Client: A proline on a target helix sits among tyrosine, valine and isoleucine side chains from my 94-residue minibinder. The target is nicotinate-nucleotide--dimethylbenzimidazole phosphoribosyltransferase from Aromatoleum aromaticum.

Target sequence: MDFAISLPDPGLTAAIQHRIDRKTKPLGALGRIEALALQLGLIQQTAAPRIRQPHVLVFAGDHGAARAGISAFPQDVTWQMVENFLAGGAAVNVFCRQTELALTVIDSGVNHDFGRRDGLVDAKIAPGTANYIETPAMSAQQRDAALARGRELAHALAVNGCNLVGFGEMGIGNTASASLLTHCLTGIDLATVTGRGTGLDDAGLARKHRLLAQALARGGRPSDPLGALAEYGGFEIAMMAGAMLGAAEKRMTLLIDGFIVTSALLVAQAIAPAILPYCVFAHRSKEPGHTAQLAHLRVEPLMELDLRLGEGTGAALAFPLVQAAANFLNDMASFDSAGVDDRV

Starting binder: EVKVRLYIAKEDGKWYVILEYKLPGDKEWKKDKYRVRNKKEAEQLFKLLRKAFGFKEEDEIEDGKYEKTVDYKKFISIQYYLKYLSRVGIFRRR

Computed backbone of the complex, before any changes:
């Protein structure tokens, strides 16, 4: 599966930077916000970048491994939280309303029949992945279908005029899948990227380590993104990676949340490294594997608030910083337009 | 005017794109190393920088190594772009 993603053309760099530097401020005084403005301009290929129809996609899916005891929560929490997202009651809903981000909830593979449910995108590949302790999480065909559907969802946003998309997820047990994917794709020790998830005690964490070791004994450590994804992924993670790739094909800005979202980015980045210039890293999650992922990617996030909820909440909270970058570049007066003397 | 050289190098199993340059008045070449993850990424970054600097086939001074003179404004513009690529993890500057 080929994605058409290239590094942004450098040709406008001087023009964008000049516009940044001529705003009524000392050179460099807006720090990371200036870096964001240059990034937005290069992504959009204009000295006047604008954010249009910003959107968060939340992907939900179930994992067969959850029934083996890798999570403290029952699998039914996945569909219950999907209903909560649709009712507007989750943290990500509250923050998206506050920051004026549109929010779309996607059933990528939840083990529940929602029927015809208004506001829910039905993209269910299957009712949960297989248990990767016993067999690969998904077939190559299921993996490719999830990737393709995510690509289509991102392209549909772009056709409608969206040029910034954030990512969130929901799936009981999906931190374990994210740990396995991170381990396979980066070589970081599995124990370093495996946390307590939803609150496992010491005995639960020890069992989680043992179960994931059993999974690796069966499935190995595929280093290729497609092999790792089929072996240990989730439908929500695969579909999210496809959406990331599809969004970058359309030159959208990608707003990257925490640990699980970054595991999907590791897949997407391994497929197409040129995706990285389109990414804005929203925050450093308190989830212990996330710092290791960010170090592997060689990136610094915008915020550090000790969040570890997921859902896309860090992305939603960081969005105003990205909007500020576009706003100052477009709306702040220049030394010339305001008649303010600059340094001679 | 700035003299620039561009090439790919593999050193101790690690892949780099190398930018050498002389600012006006420099006696010695300065060298920036952009460490990437693999050969494919090195080739991608190298191709982009060849285009950005405007390297042509005749600028190749030995197999895979290019040299030309560019104006100072172009050199500085490309430095801003490289800073952006570094910030987003395309390479690590050495």
């Amino acid at each position: 599966m080929d994605f058409a993603i290239s590094l942004p053309d450098p040709g406008l760099t001087a023009a964008i930077q000049h516009r940044i530097d001529r705003k009524t401020k000392p050179l460099g005084a807006l720090g990371r916000i200036e870096a964001l403005a240059l990034q937005l301009g290069l992504i959009q290929q204009t000295a006047a970048p604008r954010i249009r129809q910003p959107h968060v996609l939340v992907f939900a899916g179930d994992h067969g491994a959850a029934r083996a005891g890798i999570s403290a929560f029952p699998q039914d929490v996945t569909w219950q939280m999907v209903e909560n997202f649709l009712a507007g009651g989750a943290a990500v809903n509250v923050f998206c309303r506050q920051t004026e981000l549109a929010l779309t909830v996607i059933d990528s593979g939840v083990n529940h029949d929602f029927g015809r449910r208004d506001g829910l995108v039905d993209a269910k590949i299957a009712p949960g992945t297989a248990n990767y302790i016993e067999t690969p999480a998904m077939s190559a065909q299921q993996r490719d279908a999830a990737l393709a559907r995510g690509r289509e969802l991102a392209h549909a946003l772009a056709v409608n005029g969206c040029n910034l998309v954030g990512f969130g997820e929901m799936g009981i047990g999906n931190t374990a899948s994210a740990s396995l994917l991170t381990h396979c794709l980066t070589g970081i020790d599995l124990a370093t990227v495996t946390g307590r998830g939803t609150g496992l005690d010491d005995a639960g964490l020890a069992r989680k380590h043992r179960l994931l070791a059993q999974a690796l004994a069966r499935g190995g450590r595929p280093s290729d993104p497609l092999g790792a994804l089929a072996e240990y992924g989730g439908f929500e993670i695969a579909m999210m990676a496809g959406a990331m790739l599809g969004a970058a094909e359309k030159r959208m800005t990608l707003l990257i949340d925490g640990f699980i979202v970054t595991s999907a980015l590791l897949v997407a980045q391994a497929i197409a490294p040129a995706i990285l210039p389109y990414c804005v890293f929203a925050h450093r999650s308190k989830e212990p594997g996330h710092t290791a992922q960010l170090a592997h990617l060689r990136v610094e996030p915008l915020m550090e608030l000790d969040l570890r909820l997921g859902e896309g909440t860090g992305a939603a909270l960081a969005f105003p910083l990205v909007q500020a970058a576009a706003n100052f570049l477009n709306d702040m007066a220049s030394f010339d337009s305001a008649g303010v003397d600059d340094r001679v | 005017e700035v003299k620039v050289r561009l090439y790919i190098a593999k050193e101790d199993g690690k892949w780099y794109v190398i930018l050498e340059y002389k600012l006006p008045g420099d006696k010695e070449w300065k060298k920036d190393k952009y460490r990437v993850r693999n050969k494919k990424e090195a080739e991608q970054l190298f191709k982009l920088l060849r285009k950005a600097f405007g390297f042509k086939e005749e600028d190749e001074i030995e197999d895979g190594k290019y040299e030309k003179t560019v104006d100072y404004k172009k050199f500085i513009s490309i430095q801003y772009y490289l800073k952006y690529l570094s910030r987003v993890g395309i390479f690590r500057r050495r």

Consultant: The structures and binding effects discussed here are all predictions, with no measurements behind them. Each candidate makes one substitution in the working design, the best binder so far, and is compared with it.

Client: Does threonine in place of Val88 favour or disfavour binding?

Consultant: It disfavours predicted binding. Val88, on the binder's second helix, rests against the target's Leu276 and Pro277. Threonine keeps those contacts but swaps a methyl for a hydroxyl, probably a poor match for this nonpolar patch.

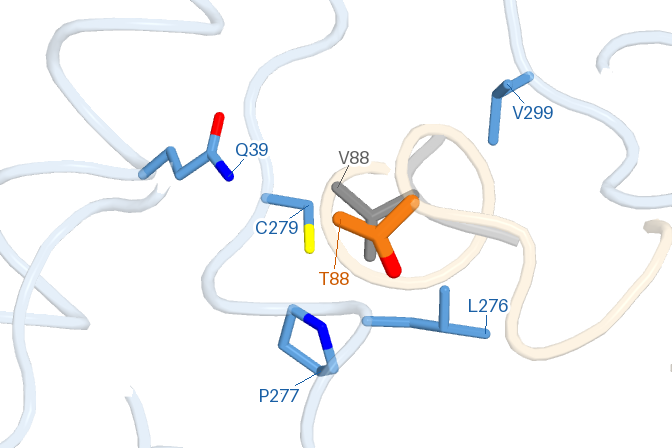
Threonine (orange) in place of Val88 (gray), with target residues in blue, including Leu276 and Pro277. In every panel, a dashed line is a polar contact in that particular model; only those that persist from model to model count as bonds in the text.

Client: Does isoleucine in place of Tyr84 make the binder stickier?

Consultant: No, far less sticky in the prediction. Tyr84, on the same helix, nestles among the target's Pro8, Gln39, Leu42 and Pro277 and hydrogen-bonds to the Pro277 backbone. Isoleucine yields no reliable pose, plausibly because it lacks both the reach and the hydroxyl.

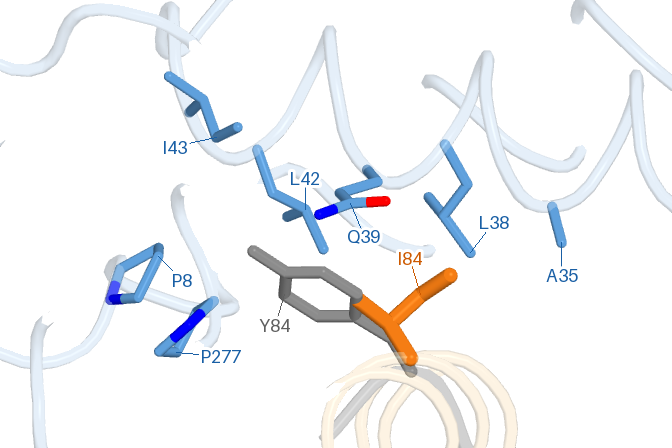
Isoleucine in place of Tyr84, with target Pro8, Gln39, Leu42 and Pro277.

Client: Does tyrosine in place of Leu85 weaken or strengthen the association?

Consultant: It greatly weakens the modelled association. This second-helix leucine only grazes the target's Pro277, yet with tyrosine the binder's placement becomes uncertain. The ring may not fit, though so light a contact cannot establish why.

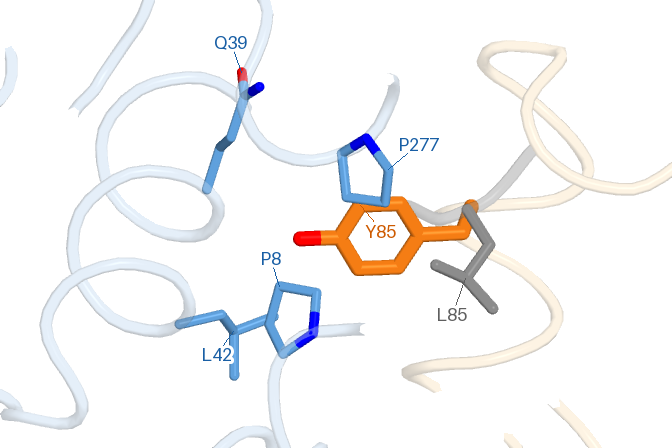
Tyrosine in place of Leu85, with target Pro8, Leu42 and Pro277.

Client: Is binding impaired by valine in place of Ser77?

Consultant: Yes, predicted binding is badly impaired. Ser77, also on the second helix, hydrogen-bonds to the backbone of the target's Ala14. Valine touches target Thr13 and Ala14 but cannot make that bond, and contacts gained elsewhere apparently fail to compensate.

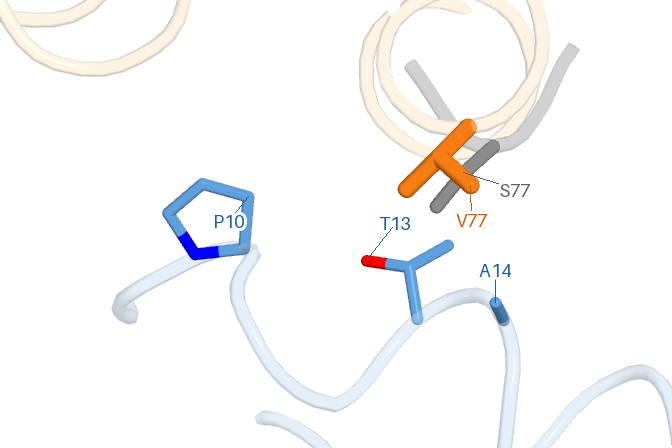
Valine in place of Ser77, with target Pro10, Thr13 and Ala14.

Client: Does arginine in place of Tyr84 disrupt the association?

Consultant: Yes, severe disruption is predicted. Arginine finds no lasting contact, and the binder shifts, losing the hydrogen bond from its Tyr81 to the target's Pro8 backbone. The largely nonpolar pocket around the tyrosine probably accommodates a charge poorly.

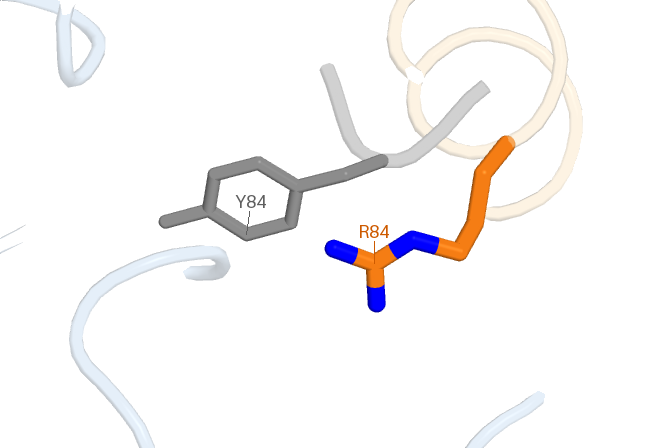
Arginine in place of Tyr84, with the old binder laid onto the new pose.

Client: What does isoleucine in place of Arg37 do to affinity?

Consultant: It leaves computed affinity about the same. This binder loop position trades a hydrogen bond to the target's His296 backbone for nonpolar contact with target Pro273, perhaps an even exchange. The working design keeps arginine.

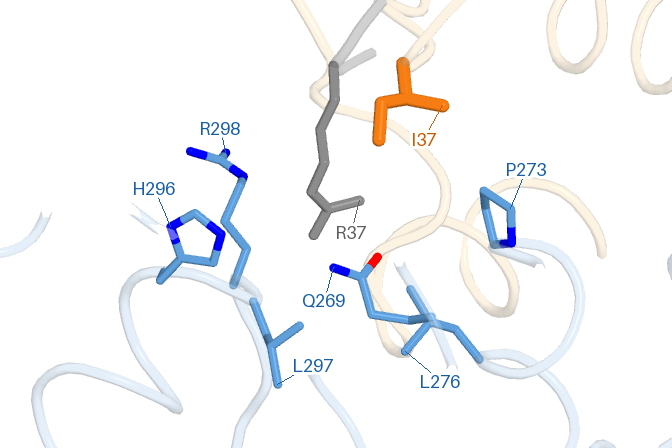
Isoleucine in place of Arg37, with target Pro273 and His296.

Client: Tell me whether phenylalanine in place of Arg87 favours or disfavours binding.

Consultant: It strongly disfavours predicted binding. Arg87, on the second helix, lies against the target's Ala35, near the like charge of target Arg32. Phenylalanine touches both and removes that apparent repulsion, so the contacts do not explain the loss.

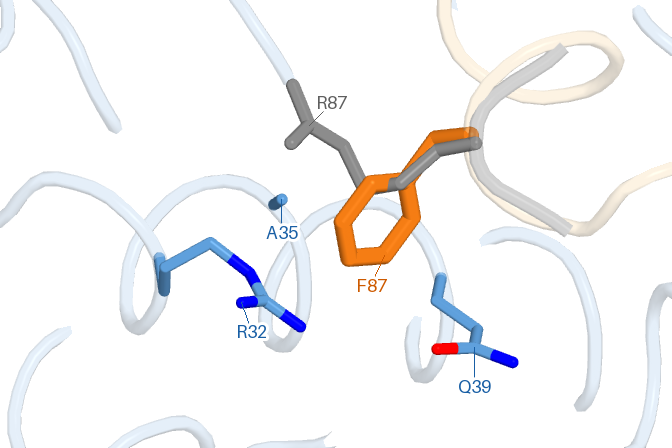
Phenylalanine in place of Arg87, with target Arg32, Ala35 and Gln39.

Client: Is the binder stickier with glutamate in place of Val88?

Consultant: No, it is expected to be much less sticky. Valine's fit against target Leu276 and Pro277 gives way to an uncertain pose. Burying a charge there probably costs even more than burying threonine's hydroxyl.

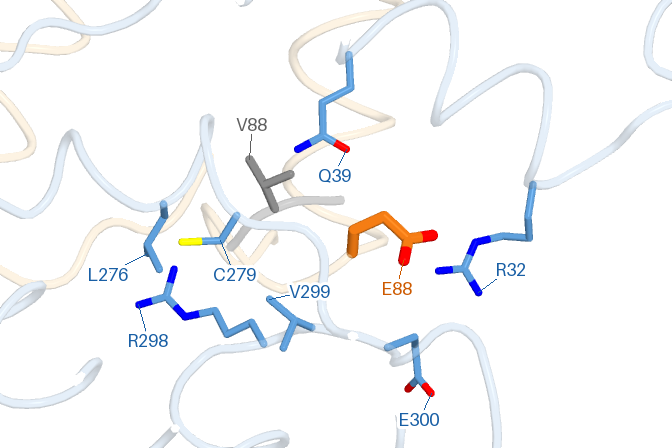
Glutamate in place of Val88, laid onto the earlier pose, with target Gln39, Leu276 and Val299.

Client: Does tyrosine in place of Phe91 weaken or strengthen the association?

Consultant: Neither, as modelled. Either ring at this binder loop position merely brushes the target's Arg298, so the added hydroxyl seems to have little to do. Phenylalanine stays.

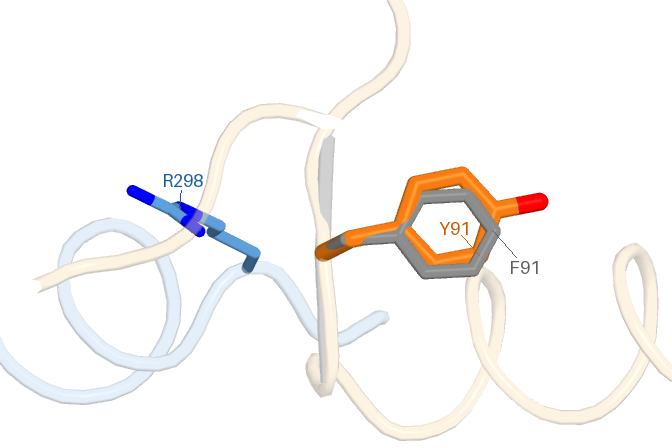
Tyrosine in place of Phe91, with target Arg298.

Client: Is binding impaired by glutamine in place of Tyr81?

Consultant: Yes, heavily, according to the prediction. This second-helix tyrosine lies against target Pro10 and Leu42 while hydrogen-bonding to the Pro8 backbone. Glutamine can form hydrogen bonds too, yet gives no dependable pose, suggesting that the ring's shape and reach matter.

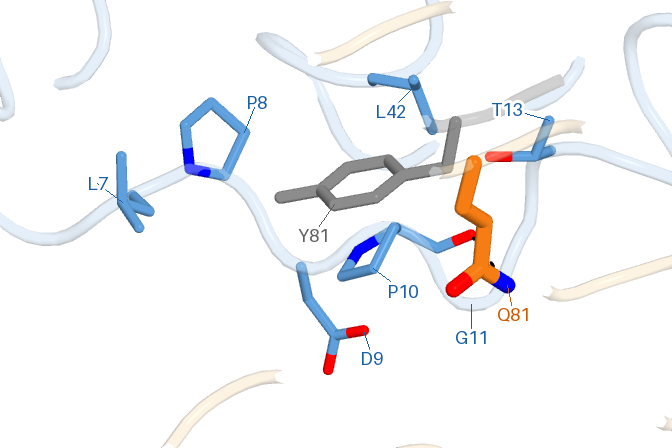
Glutamine in place of Tyr81, with target Pro8, Pro10 and Leu42.

Client: Does tryptophan in place of Arg87 disrupt the association?

Consultant: Yes, the computed association suffers, though less than with phenylalanine. Tryptophan keeps the contact with target Ala35 and also leans on Arg32 and Leu36 beside it. Both aromatics lose despite added contact, and the reason remains unclear.

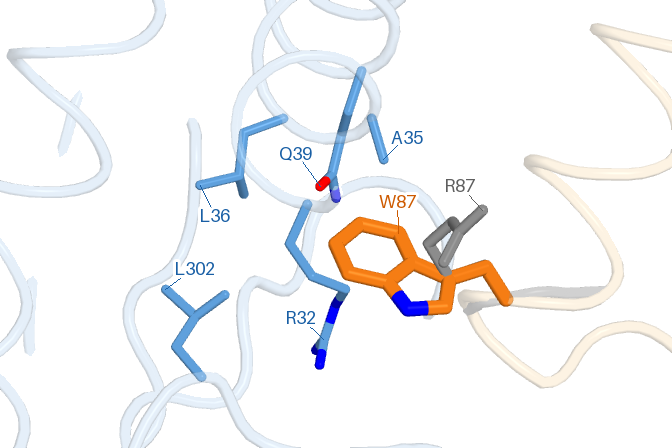
Tryptophan in place of Arg87, with target Arg32, Ala35 and Leu36.

Client: What does asparagine in place of Tyr81 do to affinity?

Consultant: It sharply reduces predicted affinity, and no convincing pose emerges. Shorter still than glutamine, asparagine probably cannot cover target Pro10 and Leu42 while reaching the Pro8 backbone.

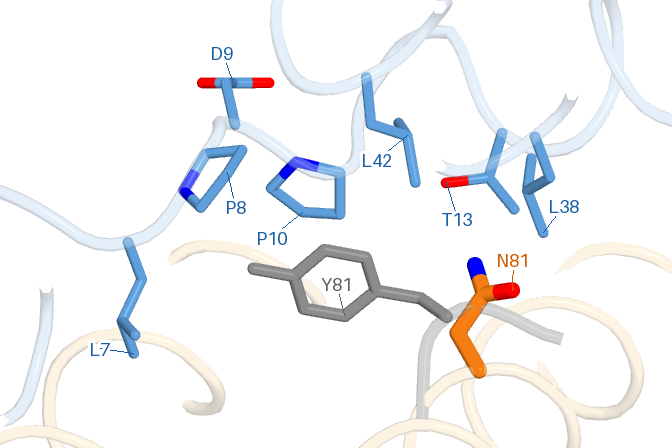
Asparagine in place of Tyr81, laid onto the earlier pose, with target Pro8, Pro10 and Leu42.

Client: Does glutamate in place of Tyr84 favour or disfavour binding?

Consultant: It greatly disfavours modelled binding. Glutamate holds none of tyrosine's pocket contacts, and the binder moves, breaking the bond between its Ser77 and the target's Ala14. Negative charge appears to replace the ring no better than positive.

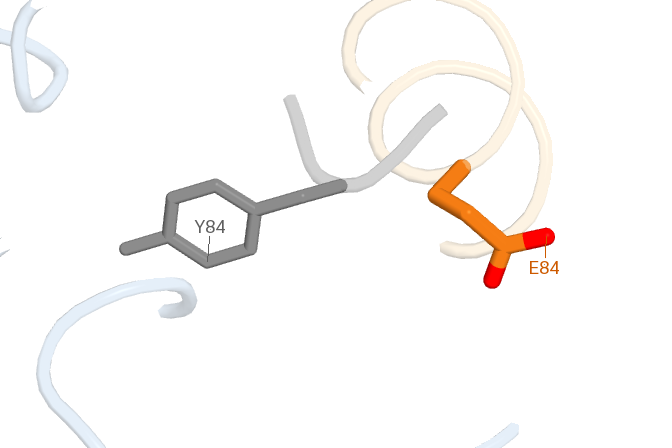
Glutamate in place of Tyr84, with the old binder laid onto the new pose.

Client: Does lysine in place of Ser86 make the binder stickier?

Consultant: Yes, stickier by prediction, and this candidate becomes the working design. Both residues at this second-helix position only skim the target's Arg298, so the benefit may be indirect. The binder's Arg92 loses contact with Arg298, perhaps easing repulsion, while binder Arg37 and Leu48 gain contact with target Pro273 and Pro10, respectively.

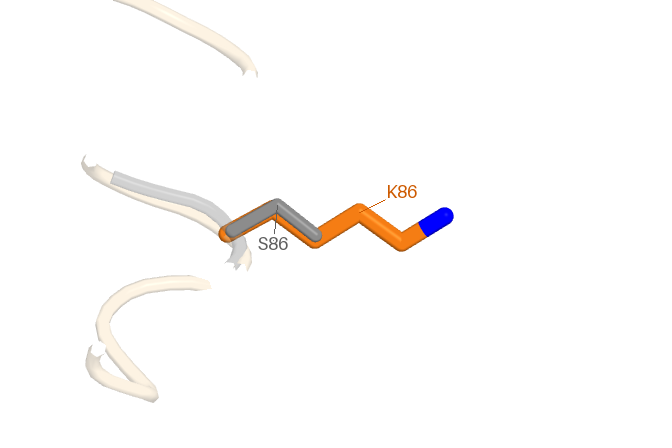
Lysine in place of Ser86 on the binder.

Client: With Lys86 retained, does lysine in place of Tyr84 weaken or strengthen the association?

Consultant: It weakens the predicted association drastically. Lysine has no stable target partner, and the shifted binder loses a salt bridge between its Lys51 and target Asp9. Like the other replacements here, it presumably cannot both fill the pocket and bond to the target's Pro277 backbone.

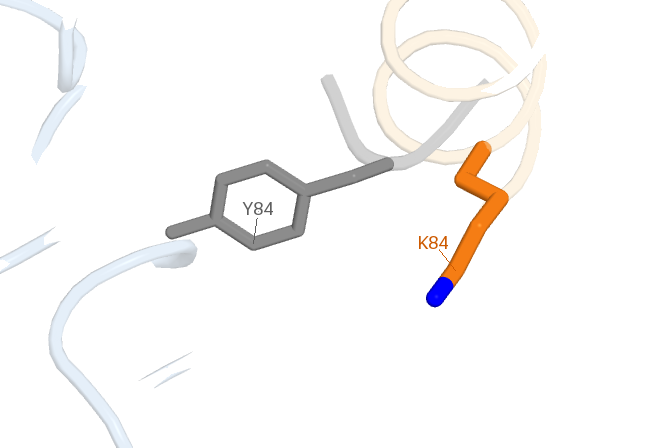
Lysine in place of Tyr84, with the old binder laid onto the new pose.

Client: Is binding impaired by tyrosine in place of Ile90?

Consultant: Not at all; predicted binding is enhanced, and the substitution is kept. In the binder's tail loop, isoleucine touches target Leu7, Leu276 and Pro277, whereas tyrosine spans Leu7 and Pro273. The binder's Gln44 also settles against target Ser6 and Leu7 and hydrogen-bonds to the Leu7 backbone. The gain may come from the ring, that adjustment, or both.

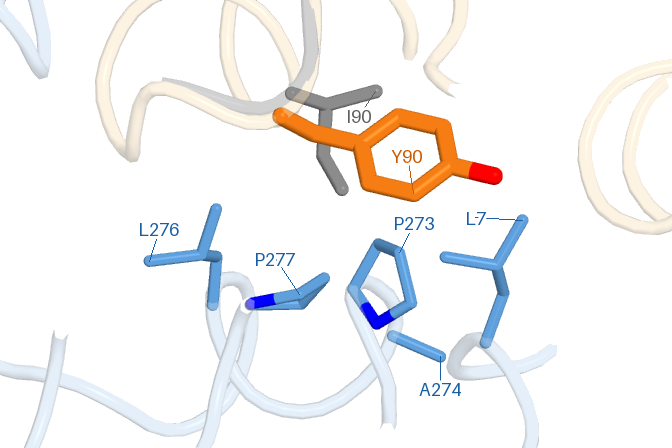
Tyrosine in place of Ile90, with target Leu7, Pro273, Leu276 and Pro277.

Client: Which design comes out best overall?

Consultant: The one carrying Lys86 and Tyr90, which is predicted with a confident interface and is expected to bind far better than the starting binder.

Its sequence: EVKVRLYIAKEDGKWYVILEYKLPGDKEWKKDKYRVRNKKEAEQLFKLLRKAFGFKEEDEIEDGKYEKTVDYKKFISIQYYLKYLKRVGYFRRR

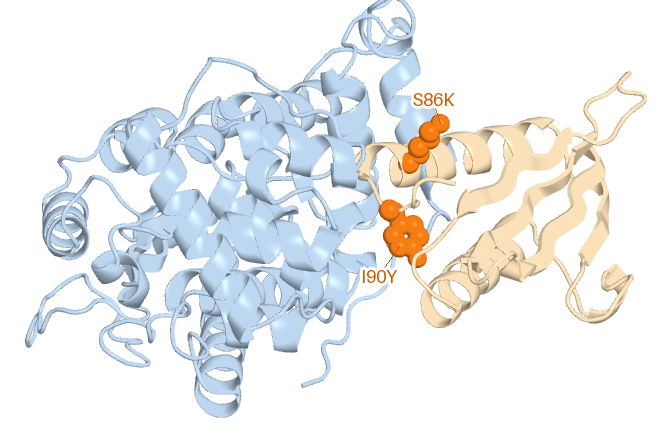
The final complex, with the target pale blue, the binder pale orange, and binder Lys86 and Tyr90 as orange spheres.

Client: What does this target want from a binder?

Consultant: The predictions favour a helix that covers the target's prolines and leucines while hydrogen-bonding to its backbone. On the binder, that means tyrosines at 81 and 84, a small hydroxyl-bearing serine at 77, and nonpolar valine at 88. Around that core, they favour leucine at 85, lysine at 86, arginine at 87 and tyrosine at 90, while positions 37 and 91 each tolerate the one alternative tried.

They argue against charged or smaller replacements for Tyr81 and Tyr84, polarity at 88, valine at 77, and aromatic bulk at 85 or 87. Added contact alone is a poor guide, since several candidates gain contacts and still lose predicted affinity.